Biochemist: What is the target, and what are we starting from? The two sequences are these.
Target: MSYSKFSFAQVVELFNLTVTEGAGLFENVPASEISNYLQETLNFNVPLALAVNSEKARSEFIIAPVMLELKKLTNYALFSGVEFNVDESKGLNGYVDFLMSQDPEQIFVKAPVVVIIEAKRDDLAFGLGQCAATLVGAQQFNQDQNREDIELLGAVTTGTVWRFLKLTGNNLQIDLQEYSIREIDKILGILQI
Starting binder: MSDMSPEEAILYMFREGTLEVFIRALRAAGDDPELRELRLRLLDDYIEFKLSGLDYEEWRRRR

Co-folded model of the target and the binder:
């Protein structure tokens, strides 16, 4: 078992989660200013990513530039395509597309991990189980390093469409609202909570 | 107890329910492996339905 093998229902059951769903769970989160560099980069890259339309192209051309902007705004450590093995006996192991930690250490992951991003080509429901499992893994990682009560933000994204999850204790919040890349200022605001 | 068939009850849960209703149903299955597997699939179907933004009849037709 690994992060990518979990269905959403399996994560909820195996890790005894409660779930709260609703539209607009982040509506009161303020938008973040975005740099001219990111605006110009997305203007060029988004049409290219849509034309190529692979998960990798969307990840490299859209999601990575967004995560690099977030790195500049927060100075959090940013990891891409890293193996994140927390507890193999529970299936909390595998590769994570993007992971951020508040600790500035950039060579290896230190607690507290606060952001998990899973890239998908199209149907975001397919990524929901993987994202939720990885959030549980990150929470366990933080707890193992005595960083308890850390709220974790997750997203599943195609680059152009973003959906958000938040893990607090054993409660998983799932926002039913989609966000478009046209709302990149709001997306960056949500990513900084 | 209920005057709905099992199929009618599932339809009602999709149209009127919440994730919590499906989670409670899963947890109520106890150690019955066939019932647990069914209710795991129902919960996965339900979240897919909710994320689709479609009404239930449209979503069902596309499955």
């Amino acid at each position: 078992m690994s992060y990518s093998k979990f269905s959403f229902a399996q994560v909820v059951e195996l890790f005894n989660l409660t779930v709260t769903e609703g539209a607009g769970l982040f509506e009161n989160v303020p938008a973040s200013e975005i740099s001219n560099y990111l605006q110009e980069t997305l203007n060029f890259n988004v049409p290219l990513a849509l034309a190529v339309n692979s998960e990798k192209a969307r990840s490299e051309f859209i999601i990575a530039p967004v995560m690099l902007e977030l790195k500049k705004l927060t100075n959090y450590a940013l990891f891409s395509g890293v193996e994140f093995n927390v507890d193999e006996s529970k299936g909390l192991n595998g590769y994570v597309d993007f992971l951020m930690s508040q600790d500035p250490e950039q060579i290896f992951v230190k607690a507290p991990v606060v952001v998990i991003i899973e890239a998908k080509r199209d149907d975001l429901a397919f990524g929901l189980g993987q994202c939720a499992a990885t959030l549980v893994g990150a929470q366990q990682f933080n707890q193992d390093q005595n960083r308890e009560d850390i709220e974790l933000l997750g997203a599943v994204t195609t680059g152009t469409v973003w959906r958000f999850l938040k893990l607090t204790g054993n409660n998983l919040q799932i926002d039913l609202q989609e966000y478009s890349i046209r709302e990149i200022d709001k997306i960056l605001g949500i990513l900084q909570i | 107890m209920s005057d709905m068939s099992p199929e009618e009850a599932i339809l009602y849960m999709f149209r009127e329910g919440t994730l919590e209703v499906f989670i409670r149903a899963l947890r109520a299955a106890g150690d019955d492996p066939e019932l647990r597997e069914l209710r795991l699939r129902l919960l996965d179907d339900y979240i897919e339905f909710k994320l689709s933004g479609l009404d239930y009849e449209e979503w069902r037709r596309r499955r």

Structural biologist: The target is the restriction endonuclease subunit R from Cyanophyceae, or possibly one domain of it. The binder is a 63-residue minibinder. Every structure here is a model, and every effect on binding is read from how a structure predictor rates the interface, not from an experiment.

Biochemist: What does the site look like?

Structural biologist: It mixes greasy and charged surface. The target offers Phe8, Ala9, Val12, Val19, Leu128 and Leu176 as nonpolar contacts, with Glu13, Glu21, Asp123 and Arg163 as charges among them. The binder meets it with helices 2 and 3.

Biochemist: Trial 1 combines Leu19Gln on helix 2 with Leu43Glu on helix 3. How does it compare with the start?

Structural biologist: It is predicted to bind far more weakly, so the start remains the running best. Leu19 had rested on the target's Val19 and Glu21, and Leu43 on Phe8 and Ala9. The new complex is not modelled with confidence, so its contacts can't be read. Polar or charged groups probably suit those nonpolar neighbors poorly.

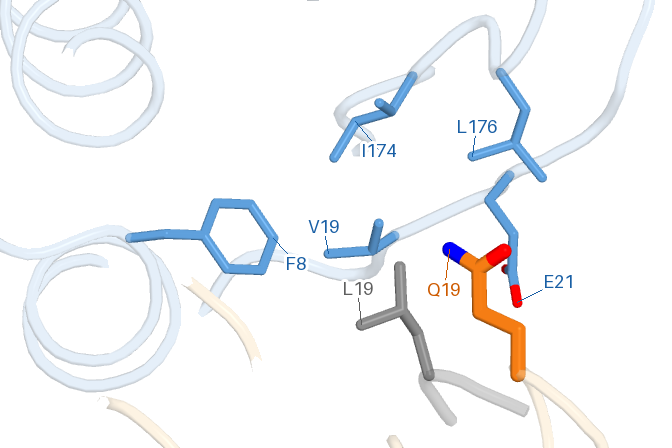
Leu19Gln modelled on the earlier pose, with the old side chain gray, the new one orange, and target residues Phe8, Val19, Glu21, Ile174 and Leu176 blue. Throughout, dashed lines are the polar contacts of just the one model drawn; the text goes by what most predictions agree on, which may be fewer bonds.

Biochemist: Trial 2 pairs Arg27Tyr on helix 2 with Leu43Met on helix 3. What happens to the interface?

Structural biologist: The modelled interface deteriorates sharply, and the start stays in place. Arg27 had formed a salt bridge with the target's Glu13, and its side chain had hydrogen-bonded to the backbone of Val12 and Leu17. Tyr27 keeps only a slight touch on Glu13, while Met43 still reaches Ala9 and now Val12. The likely cost is the lost positive charge, though the trial doesn't separate the two mutations.

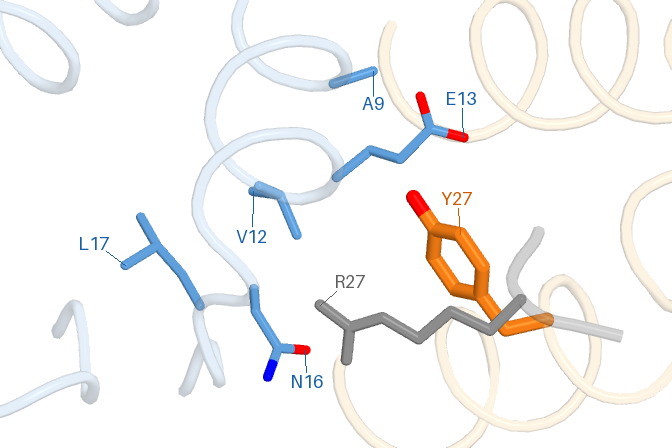
Arg27Tyr beside target residues Ala9, Val12, Glu13, Asn16 and Leu17.

Biochemist: In trial 3, Arg27Asp comes with Arg36Ala, on helix 3. Both arginines pair with the target's Glu13. What is the effect?

Structural biologist: Computed binding goes down plainly, though not as steeply as in the first two trials. Neither Asp27 nor Ala36 holds a lasting contact with the target. Arg39 now forms a salt bridge with Glu13, but that doesn't rescue the design. An aspartate near Glu13 would set like charges against each other, a probable reason for the loss. The running best is unchanged.

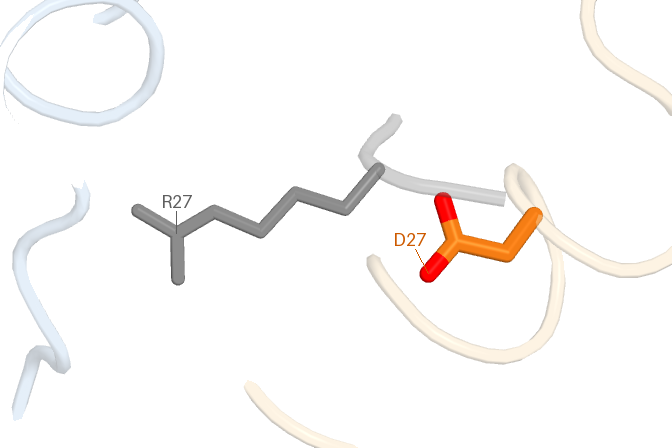
Arg27Asp, with the old binder laid onto the new pose; no target residue is close enough to be drawn.

Biochemist: Trial 4 tests Arg27Val and, on helix 3, Asp44Ala. What does Asp44 do beforehand?

Structural biologist: Predicted binding is greatly reduced, and the start is kept. Asp44 had hydrogen-bonded to the target's Ser7 and, through its side chain, to the backbone of Phe8 and Ala9. Valine and alanine can offer no side-chain hydrogen bonds, which probably hurts at both positions. The new pose is too uncertain to show what replaces them.

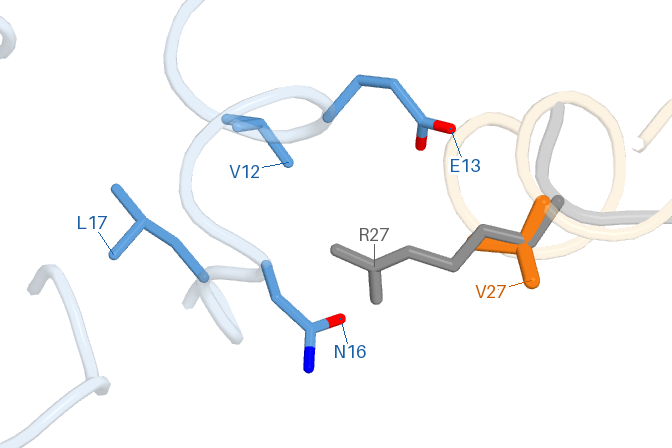
Arg27Val modelled on the earlier pose, near target residues Val12, Glu13, Asn16 and Leu17.

Biochemist: Next, trial 5 has Arg36Pro and Leu43Ala, both on helix 3. Does the binder tolerate them?

Structural biologist: No, it is predicted to bind much more weakly, and neither mutation is carried forward. Pro36 loses the salt bridge with the target's Glu13, and Ala43 retains only a faint contact with Ala9. Leu51 gains contacts with Leu128 and Leu176, evidently not enough to compensate. Alanine's small size may leave Phe8 uncovered, but the proline could be equally to blame.

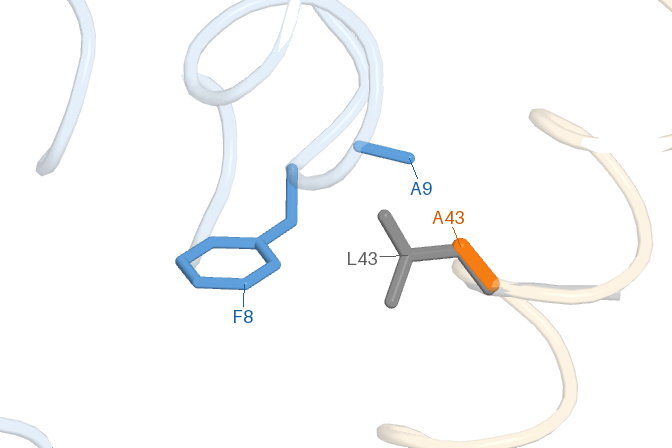
Leu43Ala beside target residues Phe8 and Ala9.

Biochemist: Trial 6 joins Arg27Gln to Lys50Ala. Where is Lys50, and how does the pair fare?

Structural biologist: The computed interface is far worse, so the start still leads. Lys50 sits on helix 3, against the target's Leu176. Glutamine is polar but uncharged, so it can't form the salt bridge that Arg27 made with Glu13, a plausible reason for the loss. Alanine also shortens the side chain at 50. No reliable pose emerges to apportion the damage.

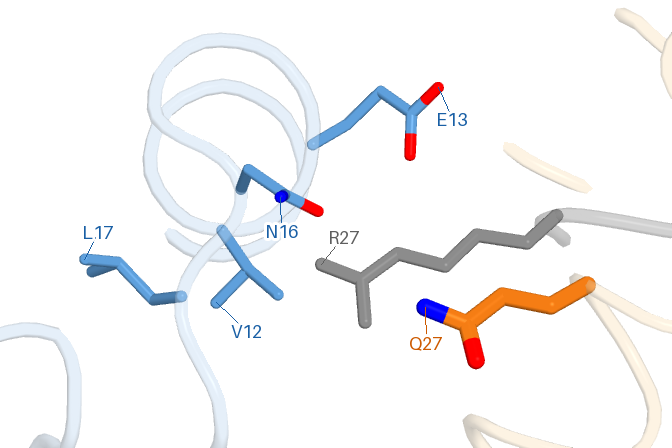
Arg27Gln modelled on the earlier pose, near target residues Val12, Glu13, Asn16 and Leu17.

Biochemist: Trial 7 changes two neighbors on helix 3, Leu43Lys and Asp44His. What do the predictions say?

Structural biologist: Computed binding goes down steeply, and both mutations are dropped. Leu43 had covered Phe8 and Ala9, and Asp44 had hydrogen-bonded to Ser7 and to the backbone of Phe8 and Ala9. A charged lysine is probably a poor match for that nonpolar pair. The pose is uncertain, so histidine's share remains unknown.

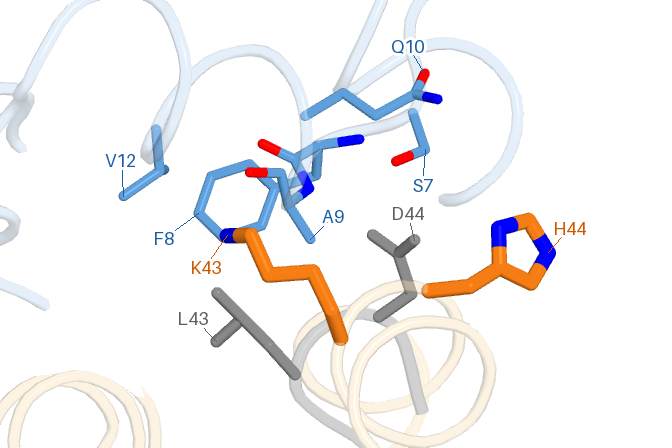
Leu43Lys and Asp44His modelled on the earlier pose, near target residues Ser7, Phe8, Ala9, Gln10 and Val12.

Biochemist: Trial 8 swaps one hydrophobic residue for another twice: Leu19Ile on helix 2 and Ile47Met on helix 3. What changes?

Structural biologist: Predicted binding is essentially unchanged, so the start is retained. Ile19 still meets the target's Val19 and Glu21, and its backbone still hydrogen-bonds to Glu21. Met47 keeps the contacts with Phe8 and Leu128. Leu43 loses its touch on Phe8, without a visible penalty. Similar size and greasiness probably account for the tolerance.

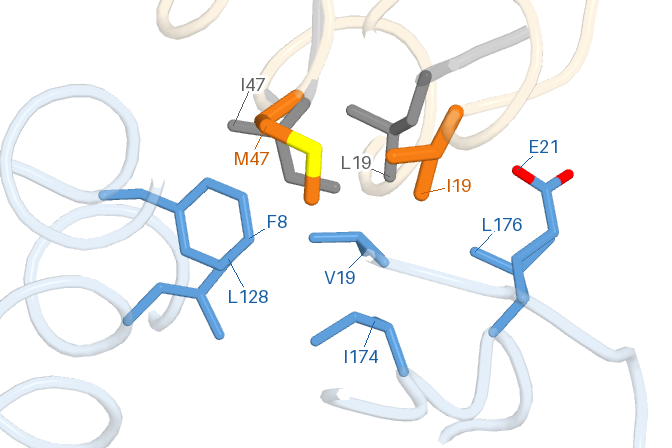
Leu19Ile and Ile47Met among target residues Phe8, Val19, Glu21, Leu128, Ile174 and Leu176.

Biochemist: Trial 9 has Arg27Lys, which preserves the positive charge, and Leu51Gln on helix 3. Is the charge enough?

Structural biologist: Not in this pairing: it is predicted to bind far more weakly, and the running best stands. Leu51 had lain against the target's Ala125 and Arg163, with its backbone hydrogen-bonded to Arg163. Polar glutamine probably suits Ala125 less well. Because the pose is unreliable, the trial can't show whether Lys27 would be acceptable alone.

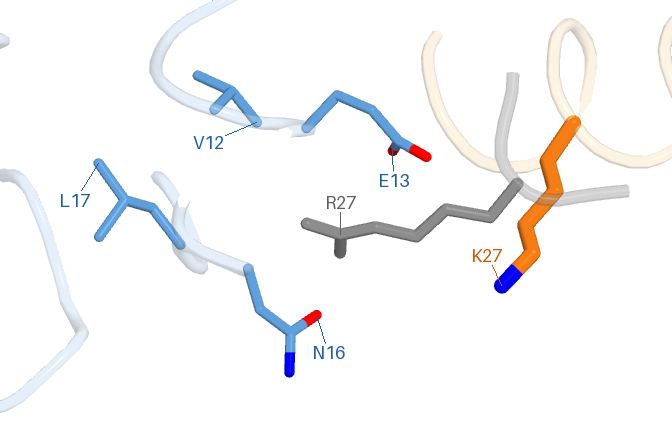
Arg27Lys modelled on the earlier pose, near target residues Val12, Glu13, Asn16 and Leu17.

Biochemist: Trial 10 makes two conservative changes, Ile23Val on helix 2 and Lys50Arg on helix 3. Where does that leave us?

Structural biologist: The modelled interface improves, and this design becomes the running best, carrying Val23 and Arg50 forward. Arg50 keeps the contact with the target's Leu176 and adds a salt bridge with Glu21, probably the main gain. Val23 still touches Val12 but gives up Val19, while Leu43 now reaches Val12. The mutations were not tested apart.

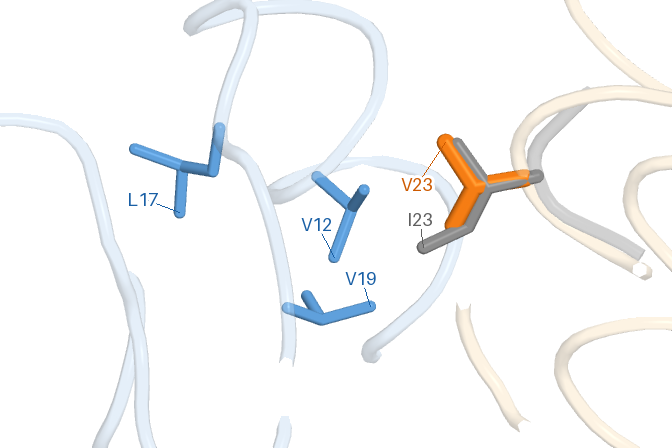
Ile23Val beside target residues Val12, Leu17 and Val19.

Biochemist: On that new background, trial 11 brings Arg27Asn and Asp44Glu. Can glutamate stand in for aspartate?

Structural biologist: Only in part, and predicted binding is much reduced. Glu44 keeps the side-chain hydrogen bonds to the backbone of Phe8 and Ala9 but loses the one to Ser7. Asn27 has no lasting target contact. Asparagine is shorter than arginine and uncharged, which likely explains part of the loss. The design from trial 10 remains the running best.

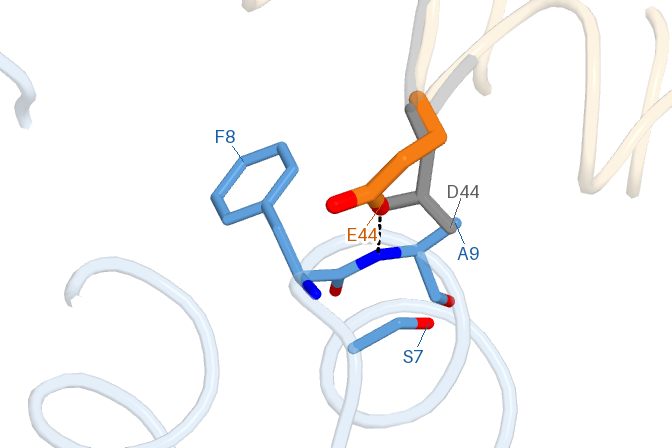
Asp44Glu beside target residues Ser7, Phe8 and Ala9.

Biochemist: Trial 12 retains Asp44Glu but puts it with Leu40Lys, also on helix 3. What follows?

Structural biologist: The modelled interface deteriorates badly, and the pair is set aside. Leu40 had rested on the target's Ala9, where a charged lysine is probably less at home. The complex is not predicted confidently, and since Glu44 is present too, the loss can't be pinned on Lys40.

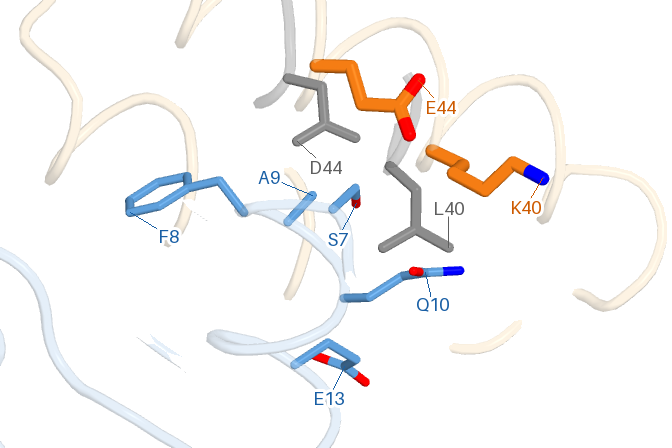
Leu40Lys and Asp44Glu modelled on the earlier pose, near target residues Ser7, Phe8, Ala9, Gln10 and Glu13.

Biochemist: Trial 13 combines Thr18Glu, in the binder's loop before helix 2, with Arg27Ser. How does it turn out?

Structural biologist: It is predicted to bind far more weakly, so the running best holds. The binder's Thr18 had only grazed the target's Glu21, and Glu18 makes no stable contact. Ser27 makes none either, losing Arg27's links to Glu13, Val12 and Leu17. Serine is probably too short and lacks the charge, though Glu18 may contribute.

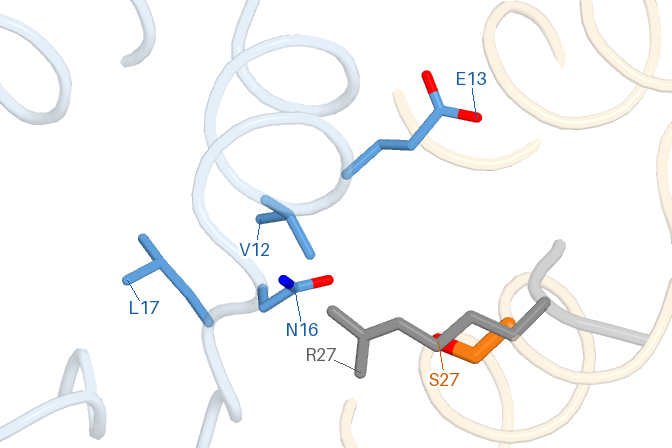
Arg27Ser beside target residues Val12, Glu13, Asn16 and Leu17.

Biochemist: Trial 14 returns to helix 2 with Leu19Arg and to helix 3 with Ile47Leu. What does Leu19 touch in the running best?

Structural biologist: It touches the target's Phe8, Val19, Glu21 and Ile174, and with these mutations computed binding goes down sharply. Neither is kept. Arginine's charge probably sits badly among those nonpolar side chains, despite Glu21 nearby. Leu47 would be expected to resemble Ile47, but the unreliable pose doesn't settle its part.

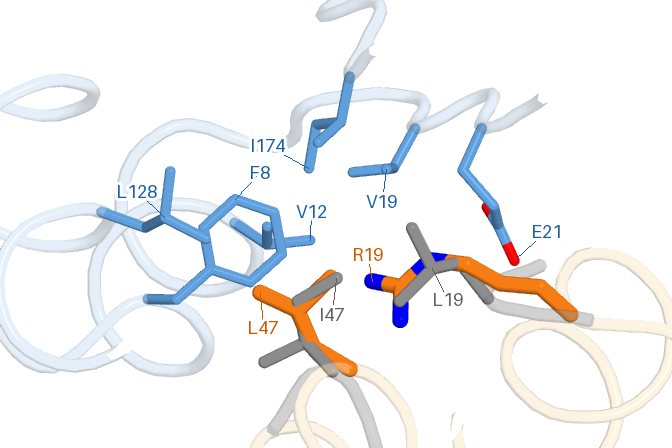
Leu19Arg and Ile47Leu near target residues Phe8, Val12, Val19, Glu21, Leu128 and Ile174.

Biochemist: Trial 15 keeps Ile47Leu but has Leu19Gln instead. Does an uncharged polar residue do better?

Structural biologist: Predicted binding is again greatly reduced, and the running best is untouched. Gln19 is neutral but still polar, probably a poor replacement beside Phe8, Val19 and Ile174. The pose is again too uncertain to read. Leu47 is common to both trials, so it can't be cleared.

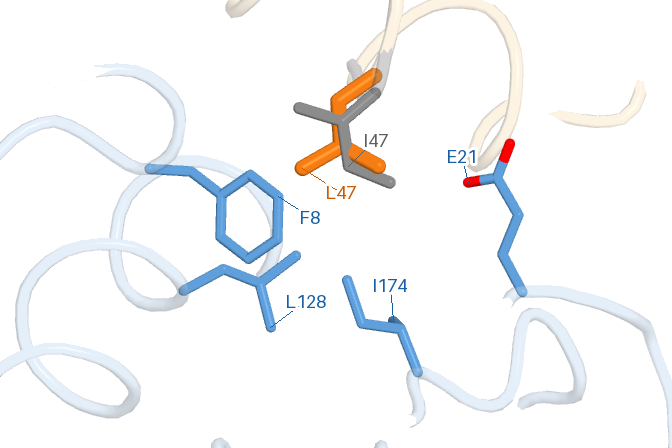
Ile47Leu near target residues Phe8, Glu21, Leu128 and Ile174.

Biochemist: Trial 16 takes Glu20Arg on helix 2 together with Asp44Val on helix 3. What is the result?

Structural biologist: The modelled interface is far worse, and both mutations are discarded. Glu20 had made only marginal contact with the target's Val19, whereas Asp44 had held Ser7 and the backbone of Phe8 and Ala9. Valine can't make those side-chain hydrogen bonds, a likely cause. Arg20's effect is hidden by the uncertain pose.

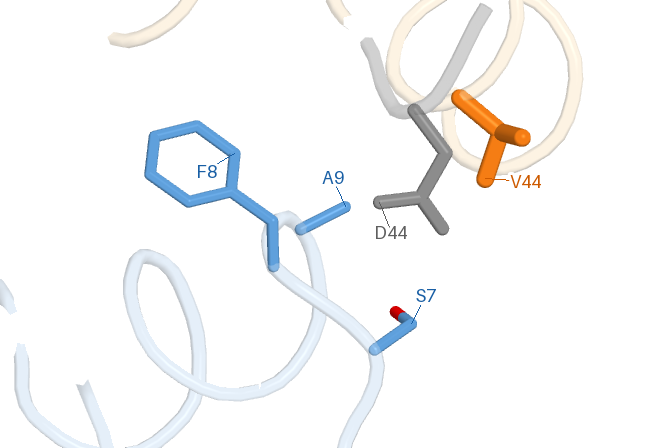
Asp44Val modelled on the earlier pose, near target residues Ser7, Phe8 and Ala9.

Biochemist: Trial 17 alters adjacent positions on helix 3, Arg50Leu and Leu51Gln. How do they do?

Structural biologist: This design is predicted to bind much more weakly, so Arg50 and Leu51 stay. Leucine has no charge to pair with the target's Glu21, which probably matters. Gln51 also replaces a greasy contact with Ala125. With no dependable pose, the two effects can't be separated.

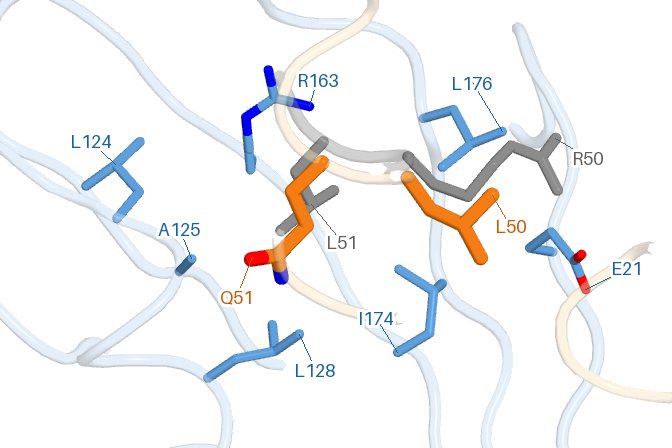
Arg50Leu and Leu51Gln modelled on the earlier pose, near target residues Glu21, Leu124, Ala125, Leu128, Arg163, Ile174 and Leu176.

Biochemist: Trial 18 has Glu20Gln on helix 2 and Arg39Trp on helix 3. What do they change?

Structural biologist: Predicted binding is improved, and both mutations enter the running best. Gln20 now touches the target's Thr18, and its side chain hydrogen-bonds to the backbone of Val19, a probable source of the gain. Residue 39 has no lasting target contact before or after, so the contacts don't explain what Trp39 contributes, if anything.

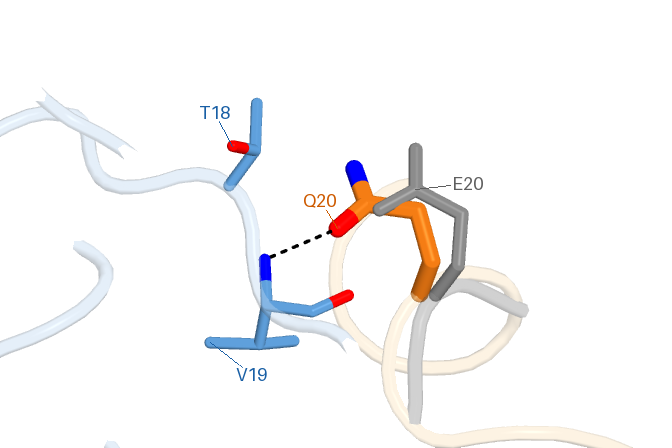
Glu20Gln beside target residues Thr18 and Val19.

Biochemist: So which design finishes on top?

Structural biologist: The one from trial 18 is the overall best, predicted to bind more tightly than the start. It carries Glu20Gln, Ile23Val, Arg39Trp and Lys50Arg.
Final binder: MSDMSPEEAILYMFREGTLQVFVRALRAAGDDPELRELWLRLLDDYIEFRLSGLDYEEWRRRR

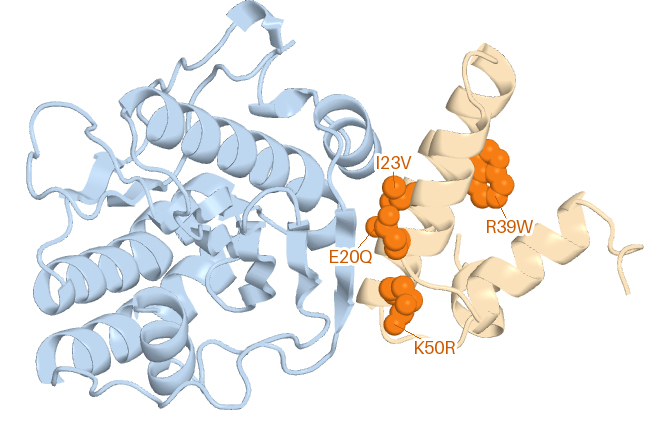
The whole final complex, target pale blue and binder pale orange, with the side chains that differ from the start as orange spheres.

Biochemist: What, then, does this target want from a binder?

Structural biologist: The predictions favor arginine at 27, facing Glu13 and the backbone of Val12 and Leu17. All seven replacements lose, lysine included, but always alongside another mutation. They also favor aspartate at 44, for Ser7 and the backbone of Phe8 and Ala9; even glutamate appears only in losing pairs.

Biochemist: And the greasy positions?

Structural biologist: Position 19 wants a hydrophobic residue: isoleucine is tolerated, while glutamine and arginine appear only in weaker designs. Leucine is the safe choice at 40, 43 and 51, and isoleucine or methionine at 47. Valine serves at 23.

Biochemist: What about the edges?

Structural biologist: Arginine at 50 can pair with Glu21, glutamine at 20 can reach Val19's backbone, and arginine at 36 is worth keeping for Glu13. Avoid polar or charged groups against the Phe8 and Ala9 patch, and avoid giving up the positive charges that face Glu13 and Glu21. Since every trial changes two residues, these are leanings rather than proofs, and Trp39 remains unexplained.